# Fitting a minibinder to a helical surface of DnaA

A surface that mixes greasy side chains with hydrogen-bonding groups poses a double problem: a binder must shield the first from water without leaving the second unpaired. This site, on the DnaA N-terminal domain-containing protein of Orientia tsutsugamushi, was such a mixture, with leucine, isoleucine and valine alongside polar and aromatic residues.

Target sequence: MRYELCIATILNSYKLYHLMNQNKLLIAQRSIKKVVQQQISDEDYLSELSKELGSNSILFKVRKYILQHYKYEQVIDKIWFSELENVNEDNVNKKIFIKALTSFEDSYIKSNYKPILEHAFEAQGFSFELVKFIAS

Starting binder, 63 residues: SQKEAIETIKDFLKNPKNAYYAMIILTDVLGPDLTAEAQKYYDAGDYEKANESLVKVLDELGQ

The two are predicted to dock like this:
Amino acid sequence: MRYELCIATILNSYKLYHLMNQNKLLIAQRSIKKVVQQQISDEDYLSELSKELGSNSILFKVRKYILQHYKYEQVIDKIWFSELENVNEDNVNKKIFIKALTSFEDSYIKSNYKPILEHAFEAQGFSFELVKFIAS
Amino acid sequence: SQKEAIETIKDFLKNPKNAYYAMIILTDVLGPDLTAEAQKYYDAGDYEKANESLVKVLDELGQ
């Protein structure tokens, strides 16, 4: 009982480690394919985003702010922020609910980009929340 | 698959002109500790050695 639980915990740790490495490599592969597809000026990139999201979209303004204020490369936006979806806006509490494409990207963004996103949303007068993933 | 992802990234690294984007993508995704050696070569303008260093990192991750 204790022995079996200990073994299961060790196996789950190895499984998580290898899954994390696999996810990192798959993200890198996808990002490289996006880079190969297109290289355009920041002005043209933001113009395309504005058409896609709408110039009044809080999510567009946040992504623009990160690109311009933090001087982030277009590739970082393409990797982590381009697949963010606005799923709900609470205009009373000035809160935007967003969803990442996958649970791995959700976890990575929460760990590495949450303060930058918080600052960028705050600059637009909003807070944000990444909505929970439901395992299917 | 992980093997296919590694092969795709290695193909990208064959061209030294890709070192700029490779450094950004792999440092962001894998972390600056794993790419620190490649960053040193990149900052020195040695894009071939930078890419070779990144290939070694990929080989270690693929084990």
């Amino acid at each position: 009982m204790r022995y079996e639980l200990c073994i299961a915990t060790i196996l789950n740790s190895y499984k998580l480690y290898h899954l994390m490495n696999q996810n990192k490599l798959l993200i890198a592969q996808r990002s490289i394919k996006k880079v190969v597809q297109q290289q355009i000026s920041d002005e043209d990139y933001l113009s395309e985003l504005s058409k896609e999201l709408g110039s009044n979209s809080i999510l567009f303004k946040v992504r623009k702010y990160i690109l311009q204020h933090y001087k982030y490369e277009q590739v970082i936006d393409k990797i982590w922020f381009s697949e963010l979806e606005n799923v709900n806006e609470d205009n009373v509490n000035k809160k935007i609910f967003i969803k990442a494409l996958t649970s791995f990207e959700d976890s990575y963004i929460k760990s590495n980009y949450k303060p930058i996103l918080e600052h960028a949303f705050e600059a637009q007068g909003f807070s944000f929340e990444l909505v929970k993933f439901i395992a299917s | 698959s992980q093997k296919e992802a590694i092969e795709t990234i290695k193909d990208f690294l064959k061209n030294p002109k890709n070192a700029y984007y490779a450094m950004i993508i792999l440092t962001d995704v894998l972390g600056p500790d794993l790419t620190a050696e490649a960053q040193k070569y990149y900052d020195a303008g040695d894009y071939e050695k930078a890419n070779e260093s990144l290939v070694k990192v990929l080989d270690e991750l693929g084990q």

All structures and binding effects described here were computed by a prediction model, and none was measured in a laboratory. Each step added mutations to the parent, the best design at that point, and was compared with it. Mutations always refer to the binder.

## The nonpolar faces of binder helices 1 and 2

Step 1 was A5T+I24S+L61Y. Binder A5 lay against target L25, L26 and Q29, binder I24 against target E73 and V75, and binder L61 against target L25. The mutations lowered predicted affinity, and the parent stayed. The model could not place the variant reliably. Each mutation added a hydroxyl to a nonpolar contact, which may have made burial more costly.

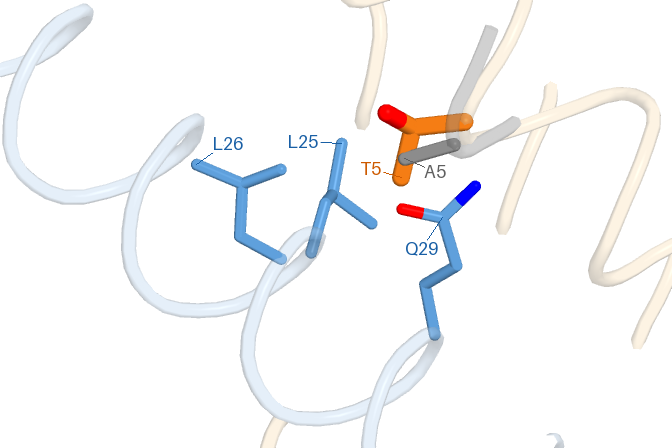
Binder A5T beside target L25, L26 and Q29, with the old side chain gray, the new one orange and target residues blue. Throughout, dashed lines are the polar contacts of just the one model drawn; some don't hold up in repeat predictions, and the text doesn't count them.

Step 2, A5L+I25M+L58K, enlarged A5 and replaced binder I25, which was nestled among target A28, S31, I32, V75 and I79. Binder L58 only grazed target L25. By the model's reckoning, the variant was a weaker binder than the parent. No dependable pose emerged. Crowding at position 5, a more flexible chain at 25 or a new charge at 58 could each have contributed.

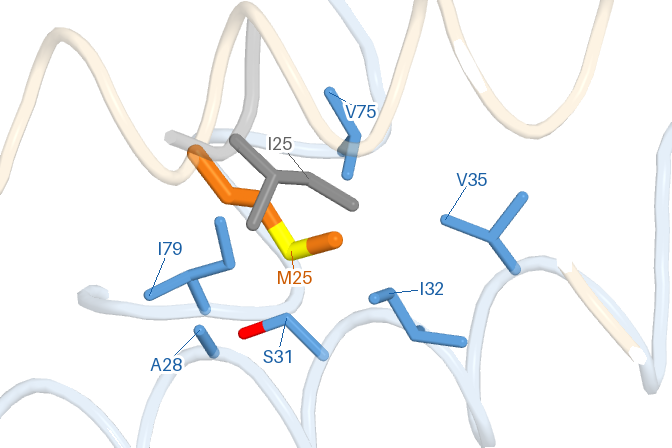
I25M laid onto the parent's pose, among target A28, S31, I32, V35, V75 and I79.

Step 3, F12H+I25L, revisited that pocket and changed binder F12, which covered target I32 and V36. Predicted binding deteriorated, and the docking was uncertain. Histidine is smaller and more polar than phenylalanine, so it was plausibly a poor cover for those aliphatic residues, though this step could not separate the two mutations.

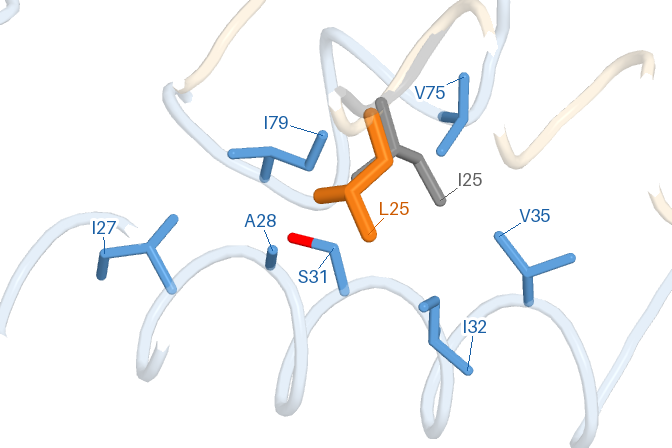
I25L overlaid on the parent's pose, near target A28, S31, I32, V75 and I79.

## The polar contacts and their neighbors

Step 4 was Q2R+Y21A+D28E. Binder Q2 rested on target L25, and binder Y21 on target V35 and Q39. Binder D28 lay against target I76 and W80, hydrogen-bonded to target W80 and Y113, and made a backbone hydrogen bond with target Y108. In this model, the mutations left the binder far better at binding, and the variant became the parent.

Binder R2 now hydrogen-bonded to target H18, while binder A21 only brushed target V35. Binder E28 kept the aspartate's contacts and added target I79. Glutamate's extra methylene probably supplied more nonpolar surface while its carboxylate still accepted hydrogen bonds, but credit belonged to the three mutations together.

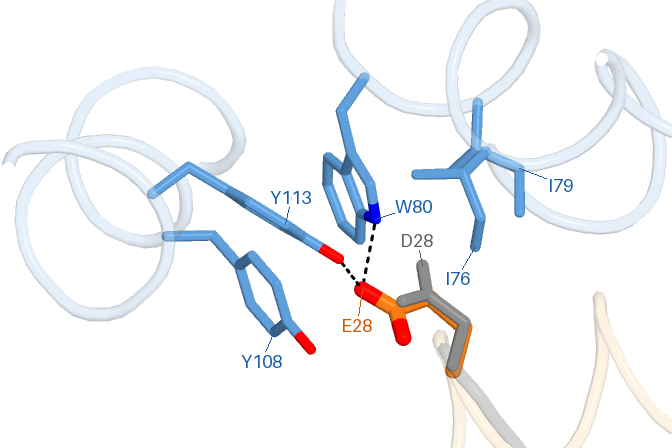
D28E among target I76, I79, W80, Y108 and Y113.

Step 5, Y20F+I24Y+L58K, removed the hydroxyl of binder Y20, which hydrogen-bonded to target E73. It also replaced binder I24, on target E73 and V75, and the peripheral L58. The predicted verdict was far worse, so the parent stood. No credible complex was found. A ring may have been too bulky at position 24, although the other changes clouded that inference.

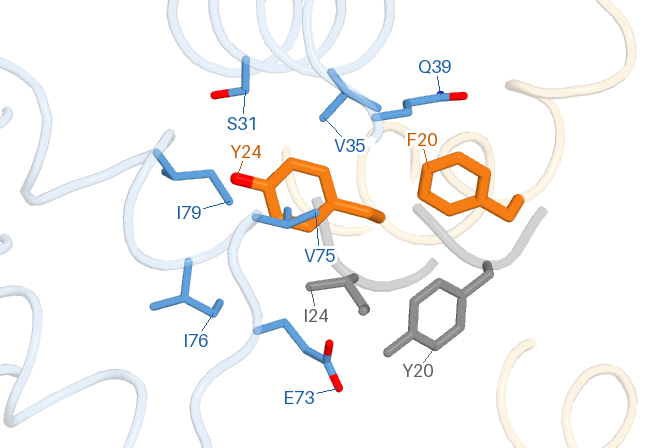
I24Y and Y20F laid onto the parent's pose, near target V35, Q39, E73 and V75.

Step 6 was A5S+F12Y+L61F. In this parent, binder A5 touched target L25 and Q29, binder F12 touched target I32, and binder L61 touched target L25. The mutations left predicted affinity about unchanged and were not kept. Binder S5 hydrogen-bonded to target Q29, binder Y12 stayed on target I32, and binder F61 added target N21. Elsewhere, binder Y20 reached target Q39 and binder L30 left target K24. Added contacts did not guarantee a gain, perhaps because polar groups give up bonds to water to make them.

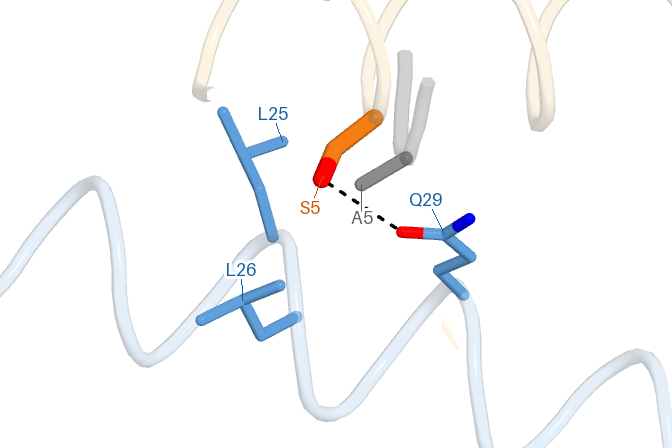
A5S beside target L25, L26 and Q29.

Step 7, R2A+E4Q+L26F, removed the arginine that bonded to target H18. Binder E4 and L26 merely skimmed target Q29 and A28, respectively. The model judged this variant a weaker binder than the parent. Binder A2 scarcely reached target Q22, Q4 remained marginal and F26 found no steady partner, although binder I9 gained target Q29. The missing hydrogen bond was the simplest explanation.

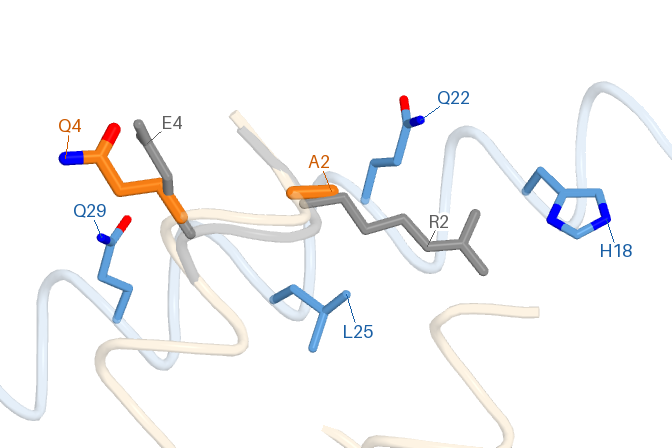
R2A and E4Q near target H18, Q22, L25 and Q29.

Step 8, F12I+E28L, changed the binder's ring on target I32 and its glutamate bonded to target W80, Y108 and Y113. Predicted binding deteriorated sharply, with no trustworthy pose. Leucine can offer nonpolar surface but cannot accept side-chain hydrogen bonds, so it probably left the target's donors unpaired. Losing the ring may have added to the cost.

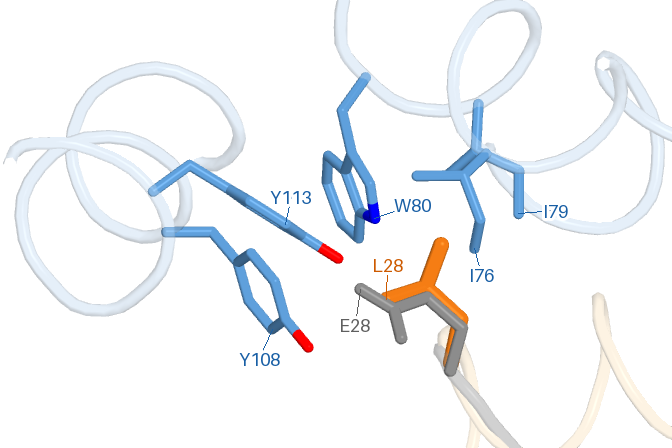
E28L overlaid on the parent's pose, among target I76, I79, W80, Y108 and Y113.

Step 9, T8Q+E28Y+L30D, altered the same glutamate, along with binder T8, which hydrogen-bonded to target Q29, and binder L30, which leaned on target K24. In this model, the binder came out far worse at binding, and its placement was unresolved. Tyrosine can hydrogen-bond, but its rigid ring probably could not reproduce the carboxylate's geometry. The other two mutations also disturbed existing contacts.

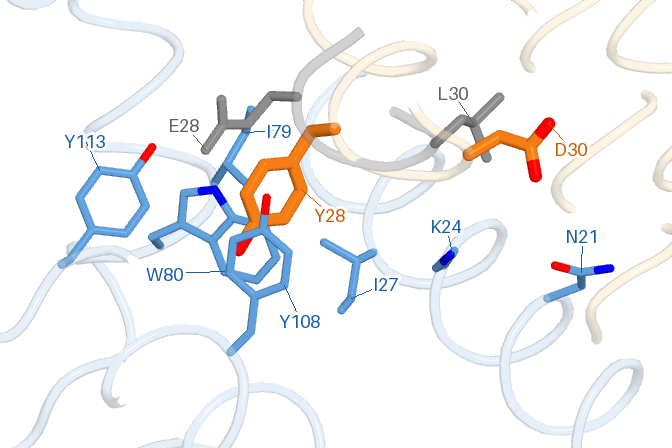
E28Y and L30D laid onto the parent's pose, near target K24, I79, W80, Y108 and Y113.

## Binder positions 5 and 24

Step 10, A5I+I24N, changed the alanine facing target L25 and Q29 and the isoleucine on target E73 and V75. The model's call was worse, and the parent remained. Binder I5 added target L26, while binder N24 kept only target V75. The extra contact at 5 may have been cramped, or too small to repay the packing lost at 24.

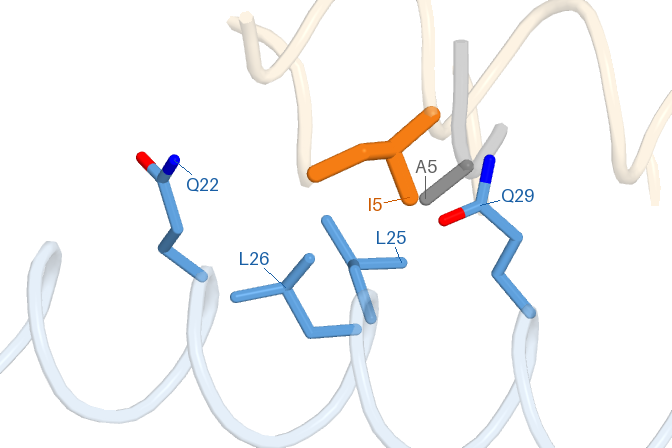
A5I beside target Q22, L25, L26 and Q29.

Step 11, A5S+I24E, replaced the same two residues. It lowered predicted affinity greatly, and the model could not settle on a pose. Because A5S had been part of a neutral variant in step 6, suspicion fell on I24E, which would put a negative charge beside target E73.

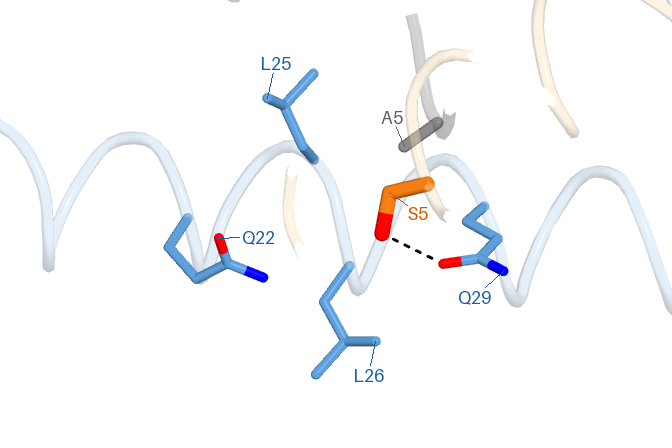
A5S near target Q22, L25, L26 and Q29.

## The rim at target V35 and the contacts of helix 1

Step 12 was Y20K+A21I+Y42F. Binder Y20 hydrogen-bonded to target E73, binder A21 hardly met target V35, and binder Y42 had no steady target contact. By the model's reckoning, this was a stronger binder, and it became the parent. Binder I21 now packed against target V35, binder K20 only grazed target E73, and F42 stayed clear of the target. Isoleucine plausibly filled space that alanine had left open, and lysine may have added a loose attraction to the acid.

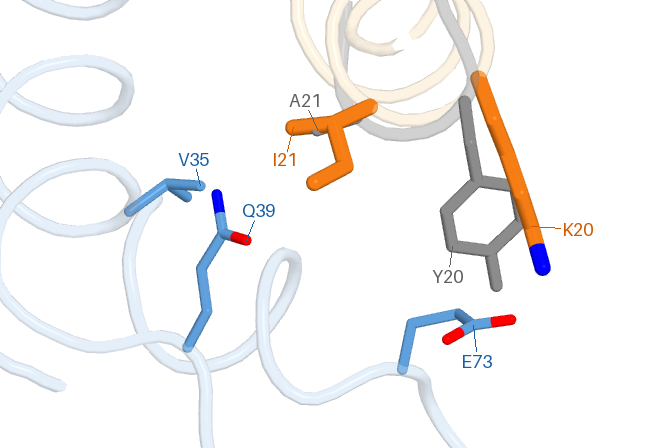
A21I and Y20K near target V35, Q39 and E73.

Step 13 was A5D+T8L+V29G. Binder A5 faced target L25 and Q29, binder T8 bonded to target Q29, and binder V29 rested on target K24 and I27. Predicted binding fell steeply, without a convincing pose. All three were plausible liabilities: aspartate brought charge against a leucine, leucine removed a hydroxyl, and glycine both sheds packing and tends to loosen helices.

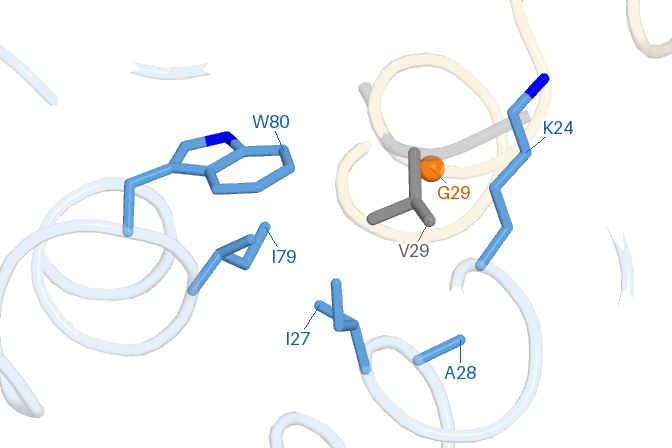
V29G overlaid on the parent's pose, near target K24, I27, A28, I79 and W80.

Step 14 was R2Q+F12W+Q63I. Binder R2 bonded to target H18 and lay on target L25, binder F12 covered target I32 and V36, and binder Q63 brushed target H18. In this model, the mutations left the binder worse at binding. Binder Q2 kept only target L25, binder W12 kept only target I32, and I63 stayed marginal. Binder V29 also lost target I27. As in step 7, losing the bond to target H18 accompanied the decline, though tryptophan may also have fitted poorly.

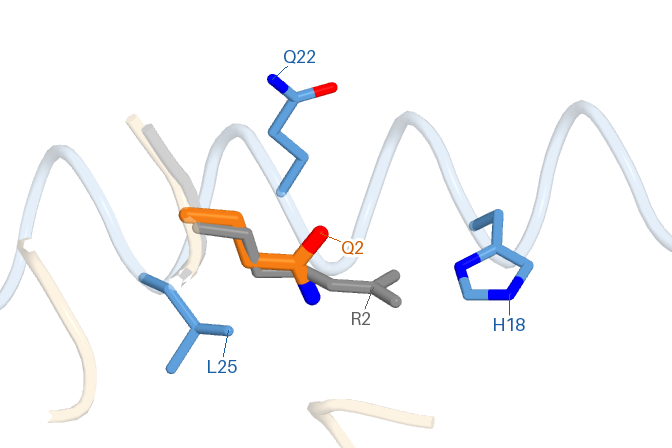
R2Q beside target H18, Q22 and L25.

## The central pocket and the binder's supporting helices

Step 15, T8N+I25F+E28L, replaced the binder's partner for target Q29, its isoleucine in the pocket between target I32 and I79, and its bonded glutamate. The predicted verdict was far worse, and no reliable docking resulted. E28L again removed the carboxylate, and phenylalanine may have overfilled the pocket.

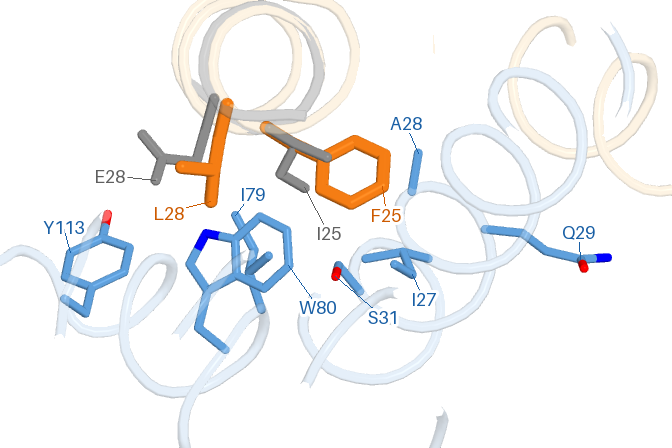
I25F and E28L laid onto the parent's pose, near target A28, S31, I79, W80 and Y113.

Step 16, M23K+L54F, changed residues in binder helices 2 and 4 that had no steady contact with the target. It raised predicted affinity and gave a new parent. Neither new side chain engaged the target, yet binder R2, I9 and L61 gained target Q22, A28 and N21, respectively. Direct contacts did not explain the result; the helices may have settled slightly differently.

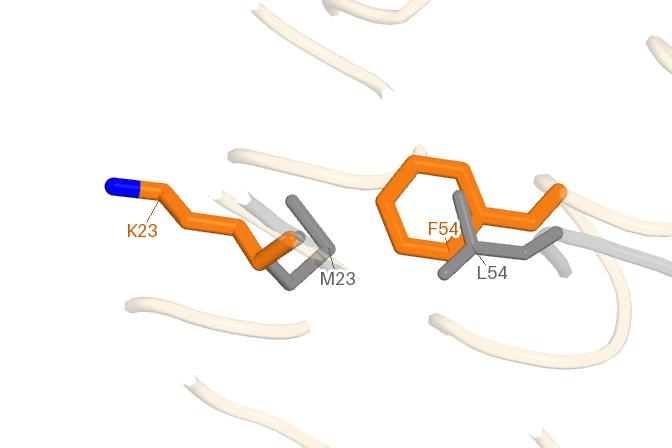
M23K and L54F, with no target residue close enough to be drawn.

Step 17 was F12Y+I25L. Binder F12 covered target I32 and V36, and binder I25 sat among target A28, S31, I32, V75 and I79. The model rated the variant a stronger binder, and it became the parent. Binder L25 kept the same pocket contacts, while binder Y12 extended to target V35. Binder R2 left target Q22 but gained a hydrogen bond to the backbone of target H18, and binder T8 and I21 gained target K33 and V75, respectively.

The pair probably seated both helices more snugly. I25L had lost ground alongside F12H in step 3, which cast suspicion on the histidine, although the parent had also changed since then.

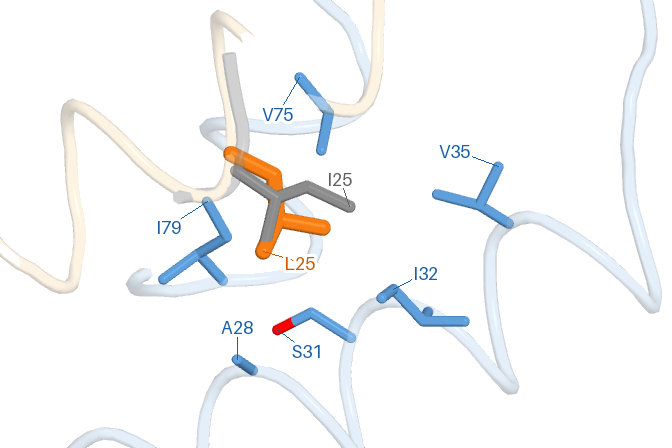
I25L among target A28, S31, I32, V35, V75 and I79.

## The edges at target L25 and V35

Step 18 was A5M+I21L+L58S. Binder A5 touched target L25 and Q29, binder I21 bridged target V35 and V75, and binder L58 skimmed target L25. Predicted binding deteriorated greatly, and the pose was uncertain. Methionine may have crowded position 5, or serine may have weakened the binder's own packing, so I21L could not be judged alone.

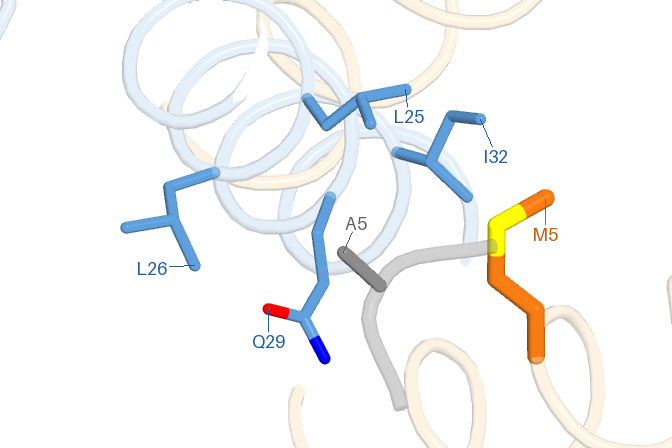
A5M overlaid on the parent's pose, near target L25, L26, Q29 and I32.

Step 19 was R2I+T8S+I21W. Binder R2 engaged target H18 and L25, binder T8 bonded to target Q29 and touched target K33, and binder I21 lay on target V35 and V75. In this model, the mutations left the binder far worse at binding, and the parent stayed.

Binder I2 moved to target Q22 and L26, and binder S8 only grazed target Q29 and I32. Binder W21 added target Q39 and Q74, and binder K20 formed a salt bridge with target E73. Binder V29 gained a backbone hydrogen bond with target K24 but lost target I79, while binder L25 lost target S31. The gains at the rim apparently could not repay the lost helix 1 hydrogen bonds and thinner central packing.

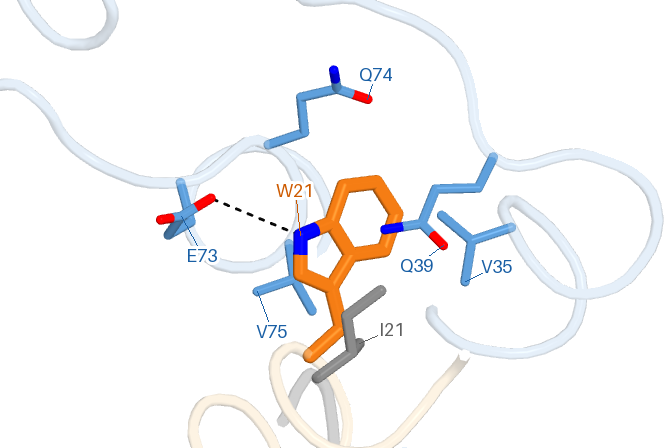
I21W beside target V35, Q39, E73, Q74 and V75.

## What this target wants from a binder

The best design came from step 17 and carried Q2R+F12Y+Y20K+Y21I+M23K+I25L+D28E+Y42F+L54F. It was predicted to bind far better than the starting design, with a confidently modelled interface.

Best binder: SRKEAIETIKDYLKNPKNAKIAKILLTEVLGPDLTAEAQKYFDAGDYEKANESFVKVLDELGQ

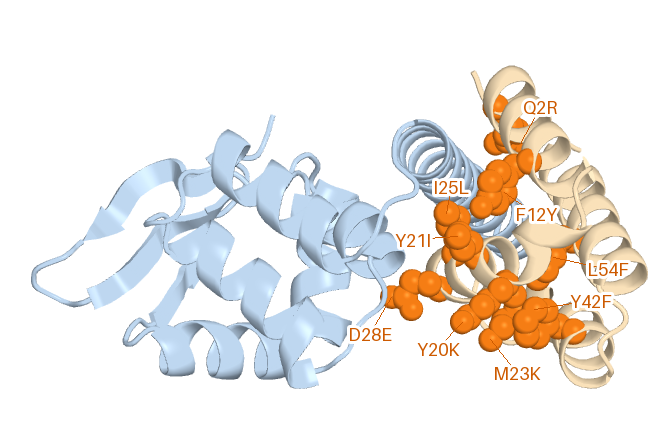
The whole final complex, with the target pale blue, the binder pale orange and side chains that differ from the start as orange spheres.

The predictions favored a nonpolar center held between polar anchors, although mutations were always tried in groups and so single preferences remain inferences. At one end, binder R2 hydrogen-bonded to target H18, with binder T8 bonded to target Q29 further along the helix. At the other, binder E28 bonded to target W80, Y108 and Y113 while packing against target I76 and I79. Every variant that replaced R2, T8 or E28 was predicted to bind worse.

Between the anchors, the model favored leucine or isoleucine at binder position 25, isoleucine at 21 and 24, and tyrosine or phenylalanine at 12, covering the patch around target I32, V35, V75 and I79. Binder I6, I9, V29 and L61 completed the packing, and position 5 did best when small and uncharged.

The predictions argued against bulk at binder position 5, large rings at 24 or 25, polar or acidic residues at 24, and any trade of the anchoring hydrogen bonds for extra nonpolar surface.